Mutating a nanobody against a Burkholderia Clp R domain

The target was a Clp R domain-containing protein from Burkholderia, and the sequence used may be just one domain of it.

Target sequence: MMLVDLAPLMNRLNAYTRRALGKGIGQCVAYGQYEISVEHLLVNLLDDDQADIPLLLHGRNVDAALVRHAIRQSIETRRTGNVGRPAFSPLLYDLLQDAWLIASVNLNESCIRSGAIMLALVARWNYYSLGKYAPTLGKLDRNLMRREFRQIRDVSIEAHLHVCVAG

The site was largely helical, running through target residues L6, A7 and M10 and the stretch from R18 to A30. Loops contributed I36 and the segment from V83 to F88. The surface mixed hydrophobic side chains with the positive charges of R18, R19, K23 and R85.

The binder was a 112-residue nanobody, numbered here sequentially along the chain rather than by an antibody scheme.

Starting nanobody: EVQLVESGGGLVQAGGSLRLSCVASGIDISDNYLAWYRQPPGNERDWVATIGEDSTNYADSVKGRFTVSRDNAKNTLYLQMNSLEPEDTATYYCWDYFYEIWGQGTLVTVSS

Structure prediction before any mutation:
């Protein structure tokens, strides 16, 4: 459920997360799928090992490559044959709103960096069904993840992505 | 404030050409997945063409005749339409998959 206008929310994405979502949209369209999903976003957020999410997973001894593989498999089983326009899934809207709340309130970030997206997934892990991709994801603790984010915040490639306003 | 505005539509004879533009304001459409759709009179909107970061795709009915392109510096999506046929008569809309926004449409009429 959208509680805020989509365009201002999307303009809060940093360059890395914006590109990852764009890639996910493209994959959904190319595969003829019906929904642009959390999986489409998350698989692309895992592409650069120096970005927030792979660094967070590494710090928690979770193999990002195994997670990426599981997410790709989930995407590949989705219904295809869509000849129309795909829609964003309701969970994707919720995730981006949760991530903005975490970034702005808890992290004092001007943009949504992918670490905020990961924290949102962990904070409401049952809602987002995060553990379906790997059993180890179901064991991630919200408080430990917030501490790990502080460890990687300044070394991530996303640390330098301060400008997020598109218009 | 946020909008897509199509232009370049009009009346053209069969075999002719038109170039449509879709200018974005209030948002940045650079590298977004964008599409052209068209709505023939009394019908549903049909997909025409899609442009992504590294790819373009076309409906079979327009392949070889239409070319989608963009100019990120001008925040503008284009549709070059060649060898127009009466069946191409429609209101043409641009769509941004990232922002989930339509333009207002521009009418193309192809006379026999």
């Amino acid at each position: 459920m959208m509680l805020v206008d989509l365009a201002p929310l999307m303009n809060r994405l940093n360059a890395y997360t914006r590109r990852a979502l764009g890639k996910g949209i493209g994959q959904c369209v190319a595969y003829g799928q019906y929904e642009i999903s959390v999986e489409h976003l998350l698989v692309n957020l895992l592409d650069d090992d120096q970005a927030d999410i792979p660094l967070l997973l590494h710090g928690r001894n979770v193999d990002a490559a195994l997670v990426r593989h599981a997410i790709r498999q989930s995407i590949e089983t989705r219904r295809t044959g869509n000849v129309g326009r795909p829609a964003f899934s309701p969970l994707l809207y919720d995730l981006l709103q949760d991530a903005w709340l975490i970034a702005s309130v808890n992290l004092n970030e001007s943009c949504i960096r992918s670490g905020a997206i990961m924290l949102a997934l962990v904070a409401r892990w049952n809602y987002y069904s995060l553990g379906k991709y790997a059993p180890t994801l179901g064991k991630l603790d919200r408080n430990l993840m917030r501490r790990e984010f502080r460890q990687i915040r300044d070394v991530s490639i996303e640390a330098h992505l301060h400008v997020c306003v598109a218009g | 404030e946020v909008q897509l505005v199509e232009s370049g539509g009009g009346l053209v004879q069969a075999g002719g050409s038109l170039r449509l533009s879709c200018v974005a304001s209030g948002i940045d459409i650079s590298d977004n997945y964008l599409a052209w759709y068209r709505q023939p009179p009394g019908n549903e909107r049909d997909w025409v063409a899609t442009i992504g970061e590294d790819s373009t795709n076309y409906a079979d009915s327009v392949k070889g005749r239409f070319t989608v392109s963009r100019d990120n510096a001008k925040n503008t999506l284009y549709l070059q339409m060649n060898s127009l046929e009466p069946e191409d008569t429609a209101t043409y809309y641009c769509w941004d998959y990232f922002y989930e926004i339509w333009g207002q449409g521009t009418l193309v009429t192809v006379s026999s």

All structures were computer models, and every effect on binding was predicted from them, not measured. Each variant added one mutation to the reference, meaning the best design so far, which at first was the starting nanobody.

1. N to F at position 32, in CDR1, gave a predicted loss. The nanobody's N32 had hydrogen-bonded to target R18, whereas phenylalanine only lay against it. Neighbouring Y33 also lost touch with target I25. The ring was probably a poor substitute for a polar partner to the arginine.

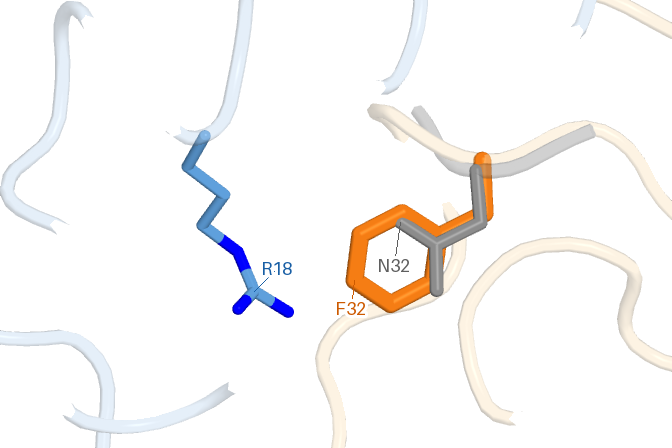
N32F beside target R18, with the old side chain in gray, the new one in orange and target residues in blue. Only one of the repeated predictions is pictured each time, with dashes for its possible hydrogen bonds; the text counts only contacts that most of the models share.

2. F to S at position 98, in CDR3, ranked lower. The phenylalanine had nestled among target M10, L13, R18, L21 and I25, a mostly hydrophobic pocket that serine hardly reached. Nanobody D28 gained a salt bridge to target R18, but N32 and Y99 lost their hydrogen bonds to that arginine. Leaving the pocket unfilled was the likely cost.

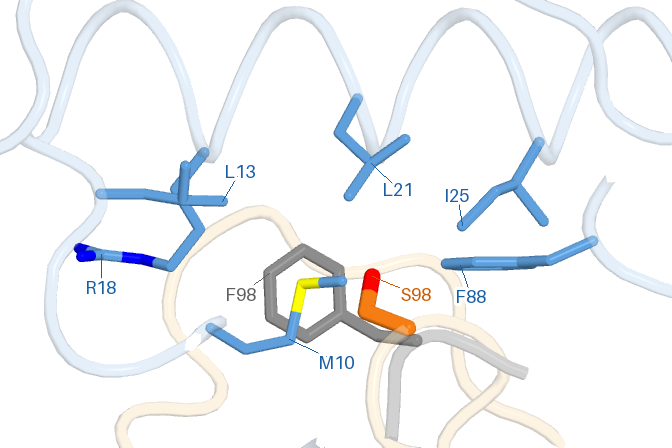
F98S with target M10, L13, R18, L21, I25 and F88.

3. With N to D at position 32, predicted binding was essentially unchanged. The hydrogen bond to target R18 became a salt bridge. Aspartate is close to asparagine in size and also offers oxygen to an arginine, so the two apparently did the same job. The reference kept N32.

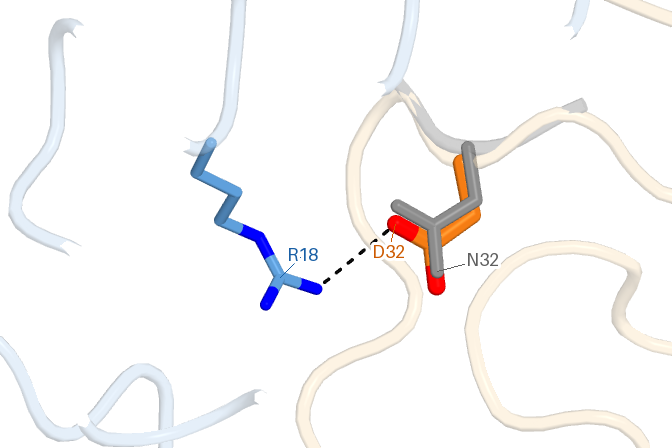
N32D next to target R18.

4. I to W at position 27, in CDR1, was predicted to bind more weakly. Isoleucine had only grazed target A7, and the much larger tryptophan only grazed target R18. Nanobody F98 lost target L13 and picked up G22, while T50 came against target V29. These small shifts did not clearly explain the result.

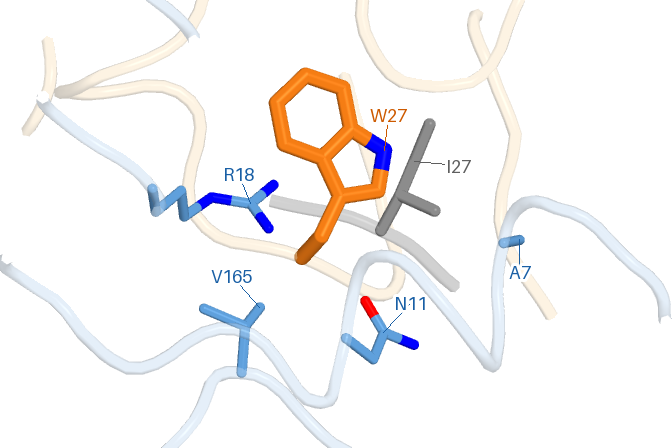
I27W among target A7, N11, R18 and V165.

5. Predicted binding was reduced by T to E at position 50, in CDR2. Neither side chain did more than brush target V29, and nanobody F98 slipped away from target M10 and L13. Glutamate may have been unwelcome because it brought a charge near a hydrophobic residue without finding a partner.

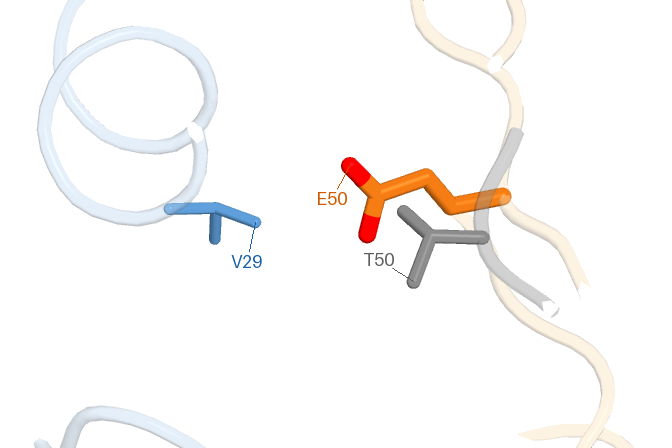
T50E near target V29.

6. W to K at position 95, in CDR3, produced a large predicted loss. Tryptophan had rested against target R85, and with lysine the complex could not be modelled with confidence. Aromatic rings pair well with arginine, while another positive charge could repel it, but without a reliable structure that explanation remained tentative.

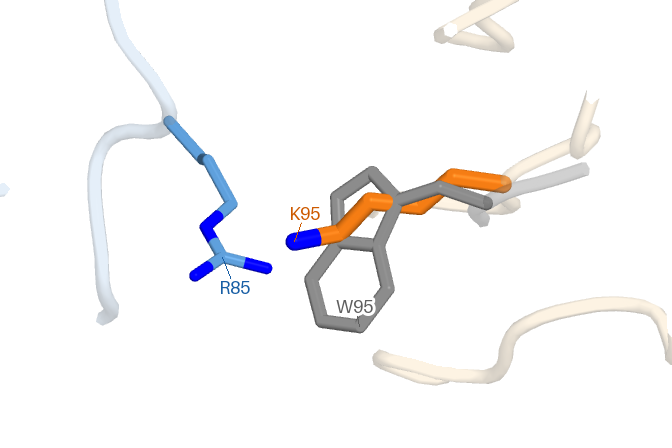
W95K and target R85.

7. N to Y at position 32 ranked lower. Tyrosine leaned on target R18 without reproducing the asparagine's hydrogen bond, despite having a hydroxyl. A new contact between nanobody Y33 and target G22 did not compensate. Together with the phenylalanine and aspartate variants, this suggested that the position suited a short hydrogen-bond acceptor better than a ring.

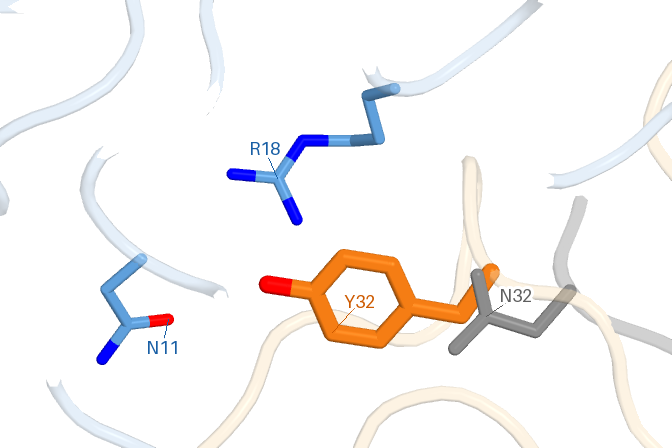
N32Y with target N11 and R18.

8. F to V at position 98 was predicted to be damaging. Valine made only glancing contact with target M10, L21 and I25, where phenylalanine had fitted closely, and nanobody N32 lost its hydrogen bond to target R18. Hydrophobic character alone was evidently not enough, and the side chain also seemed to need reach.

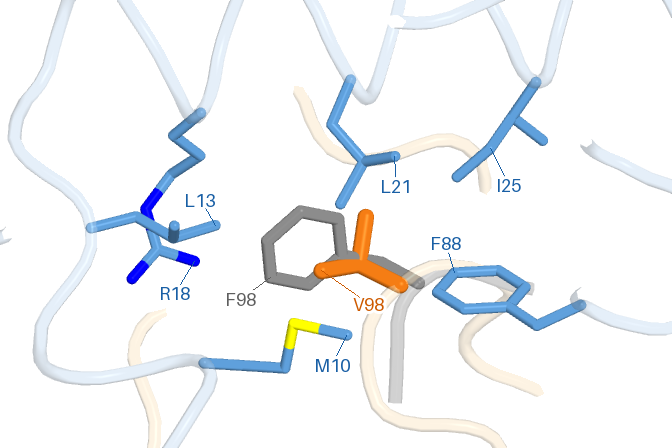
F98V with target M10, L13, R18, L21, I25 and F88.

9. For F to P at position 98, predicted binding was greatly reduced. The nanobody adopted a different binding orientation, with proline away from the phenylalanine's pocket and only skimming target Q73. Proline removed the ring and constrained the backbone, and either change could have undermined the original fit.

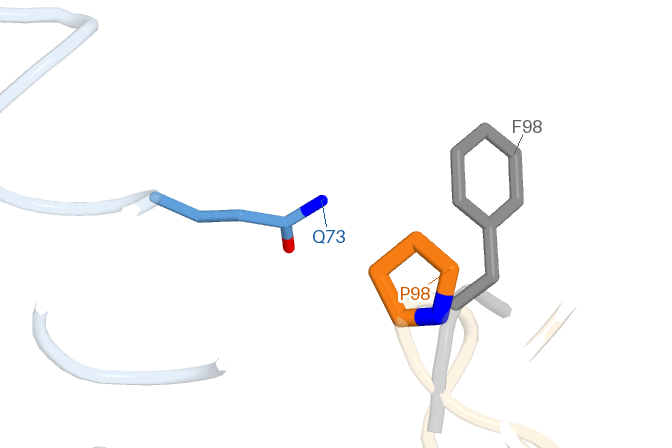
F98P near target Q73, with the old binder superimposed on the new pose.

10. E to M at position 100, in CDR3, gave a predicted gain. Glutamate had lain against target L6 and F88 while hydrogen-bonding to target Y93 and the F88 backbone. Methionine gave up those bonds but stayed against L6 and F88. Nanobody Y33 and Y97 both lost contact with target I25, and F98 traded target L13 for G22. A flexible nonpolar chain probably suited this greasy spot better than a charge did, even a hydrogen-bonded one. This variant became the reference.

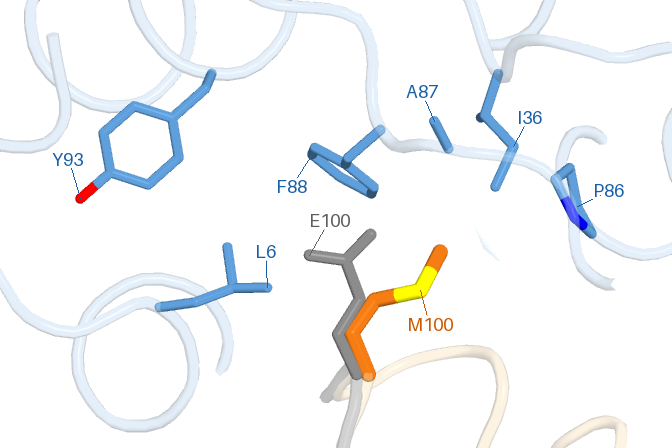
E100M with target L6, I36, P86, A87, F88 and Y93.

11. Y to T at position 99, in CDR3, was predicted to bind more tightly. Tyrosine had contacted target A7, M10 and N11 and hydrogen-bonded to N11 and R18, whereas threonine scarcely met A7. The whole nanobody shifted. Its D31 replaced D28 in making a backbone hydrogen bond to target R18, its Y33 left target V29 for G22, and its framework Y37 reached target G84. Removing the bulky ring may have let the rest of the interface settle more favorably. The new reference carried both M100 and T99.

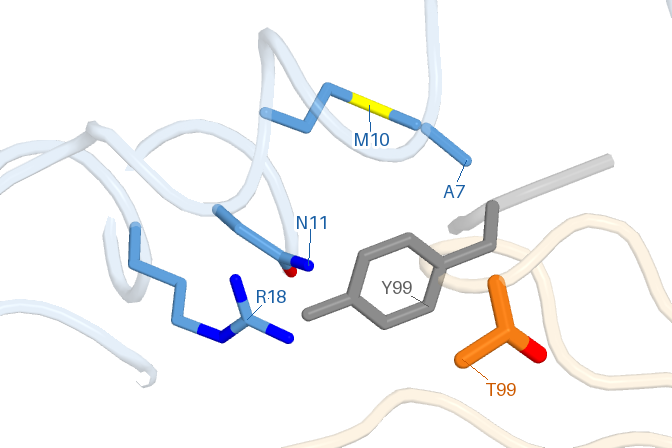
Y99T with target A7, M10, N11 and R18.

12. Predicted binding was improved by Y to F at position 33, in CDR1. Tyrosine had sat on target G22 and G26, and phenylalanine kept both while adding I25. Nanobody W47 also gained target A30, and Y97 gained target R85. Glycines leave a flat patch on a helix, and a ring without a hydroxyl plausibly lay more comfortably there. F33 joined M100 and T99 in the reference.

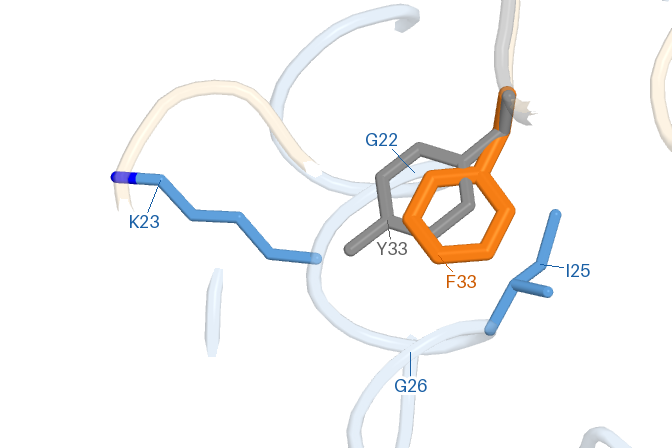
F33 replacing Y33, with target G22, K23, I25 and G26.

13. F to Y at position 98 ranked far lower. Tyrosine hydrogen-bonded to the backbone of target R18 and G22 but lost the phenylalanine's close fit with M10, L21 and I25. Nanobody D31 also lost its backbone bond to target R18. The hydroxyl seemed to pull the ring out of its hydrophobic seat, so this pocket apparently needed nonpolar character as well as size.

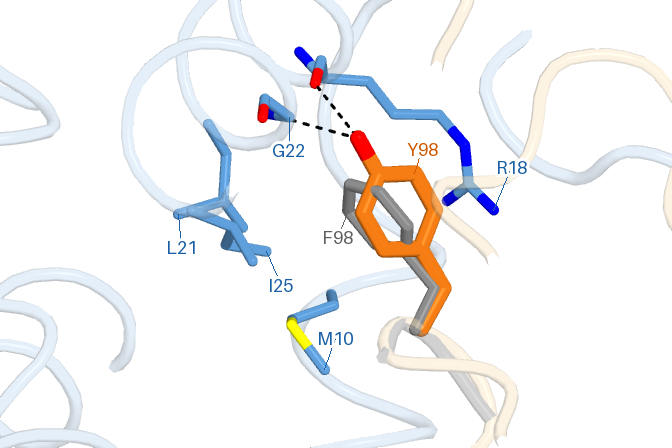
F98Y with target M10, R18, L21, G22 and I25.

14. T to M at position 50 was predicted to be tolerated, with no clear change. Where threonine had barely reached target V29, methionine spread across G26, V29 and A30. However, nanobody Y97 lost target I36, R85 and P86, so the added and lost contacts may have cancelled. Unlike glutamate earlier, an uncharged chain appeared acceptable here. The reference retained T50.

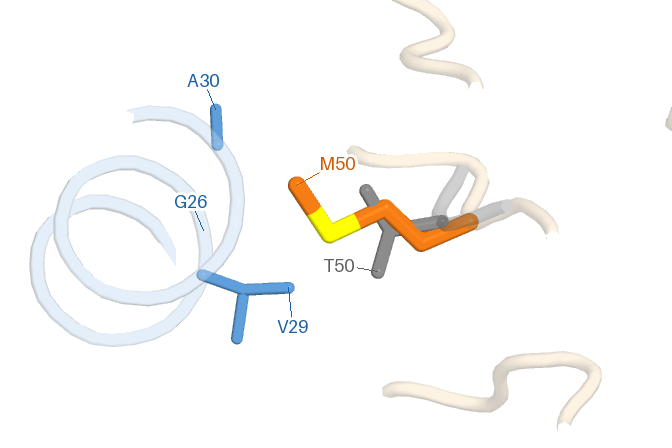
T50M with target G26, V29 and A30.

15. T to G at position 99 ranked about level with the reference. Both residues only skirted target A7, although nanobody F98 lost its contact with target I25. That the side chain was dispensable suggested that threonine's earlier advantage came mainly from removing tyrosine. T99 stayed in place.

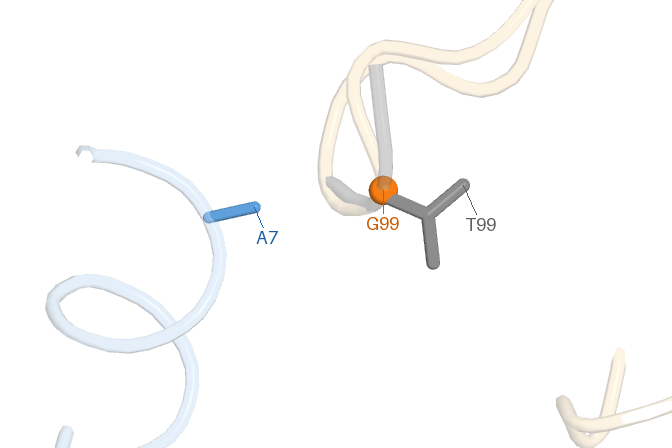
T99G near target A7.

16. Y to F at position 97, in CDR3, was predicted to be severely damaging. Tyrosine had spanned target I25, V29, I36, R85, P86 and F88, while phenylalanine touched only I25 and G26. Nanobody F98 lost target I25, and D31 lost its backbone bond to target R18. The hydroxyl may have helped hold the ring toward the target's loops, though no hydrogen bond was identified for it. The same mutation thus had opposite predicted effects at positions 33 and 97.

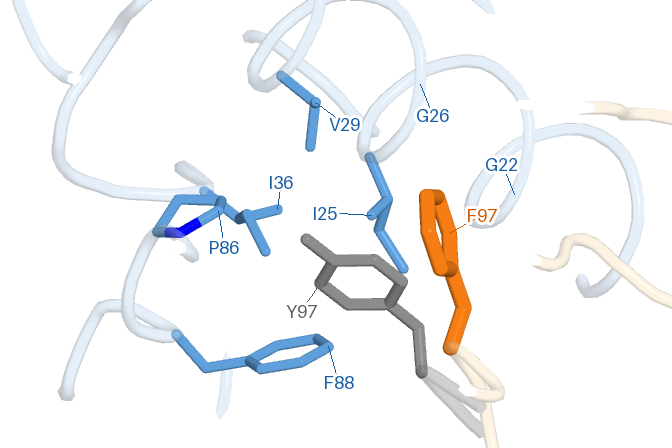
Y97F with target G22, I25, G26, V29, I36, P86 and F88.

17. N to K at position 32 brought a large predicted loss. In place of the hydrogen bond to target R18, lysine put a positive charge right beside the arginine. Nanobody D31 lost its backbone bond to R18, and Y97 lost target I36 and R85. Repulsion would explain why lysine was so costly where aspartate had been tolerated.

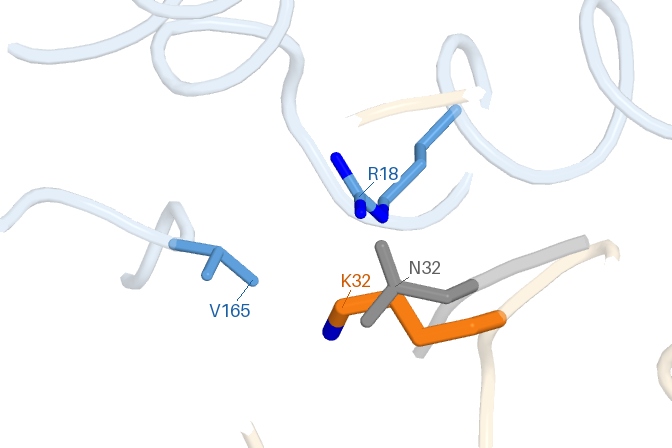
N32K with target R18 and V165.

The best design overall was variant 12, which combined E100M, Y99T and Y33F. It ranked far above the starting nanobody, and its interface was modelled with confidence.

Final nanobody: EVQLVESGGGLVQAGGSLRLSCVASGIDISDNFLAWYRQPPGNERDWVATIGEDSTNYADSVKGRFTVSRDNAKNTLYLQMNSLEPEDTATYYCWDYFTMIWGQGTLVTVSS

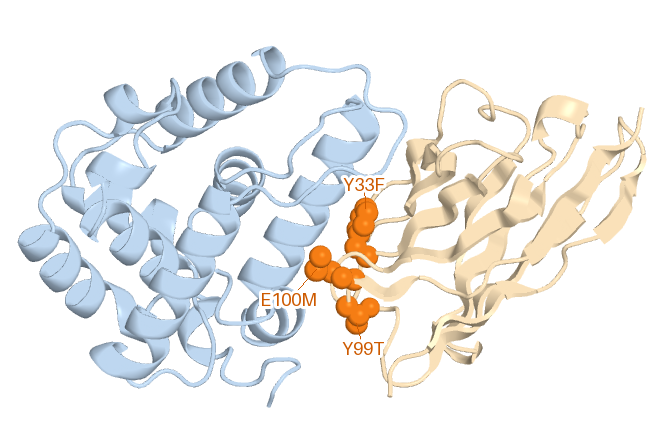
The whole final complex, with the target in pale blue, the nanobody in pale orange and the side chains that differ from the start as orange spheres.

For this target, the predictions favored an aromatic core with closely specified side chains. Nanobody position 98 needed phenylalanine among target M10, L21 and I25, and position 97 needed tyrosine reaching from the helix to the loop around target P86. W95 lay against target R85, as did framework Y37 and W102. Beside this core, the predictions preferred phenylalanine at 33 over the target's helical glycines, methionine at 100 against target L6, M10 and F88, and a small residue at 99.

Polar contacts were favored at the target's positive charges, with asparagine or aspartate at nanobody position 32 facing R18. Nanobody E53 and D54 formed salt bridges with target R19 and K23 in the final model, though neither was mutated to test its worth.

The predictions argued against lysine at 32 or 95, near the target's arginines, and against glutamate at 50 or 100, near its hydrophobic residues. They also disfavored bulky rings at 27, 32 and 99, shrinking the side chain at 98 or adding a hydroxyl to it, and removing the hydroxyl at 97.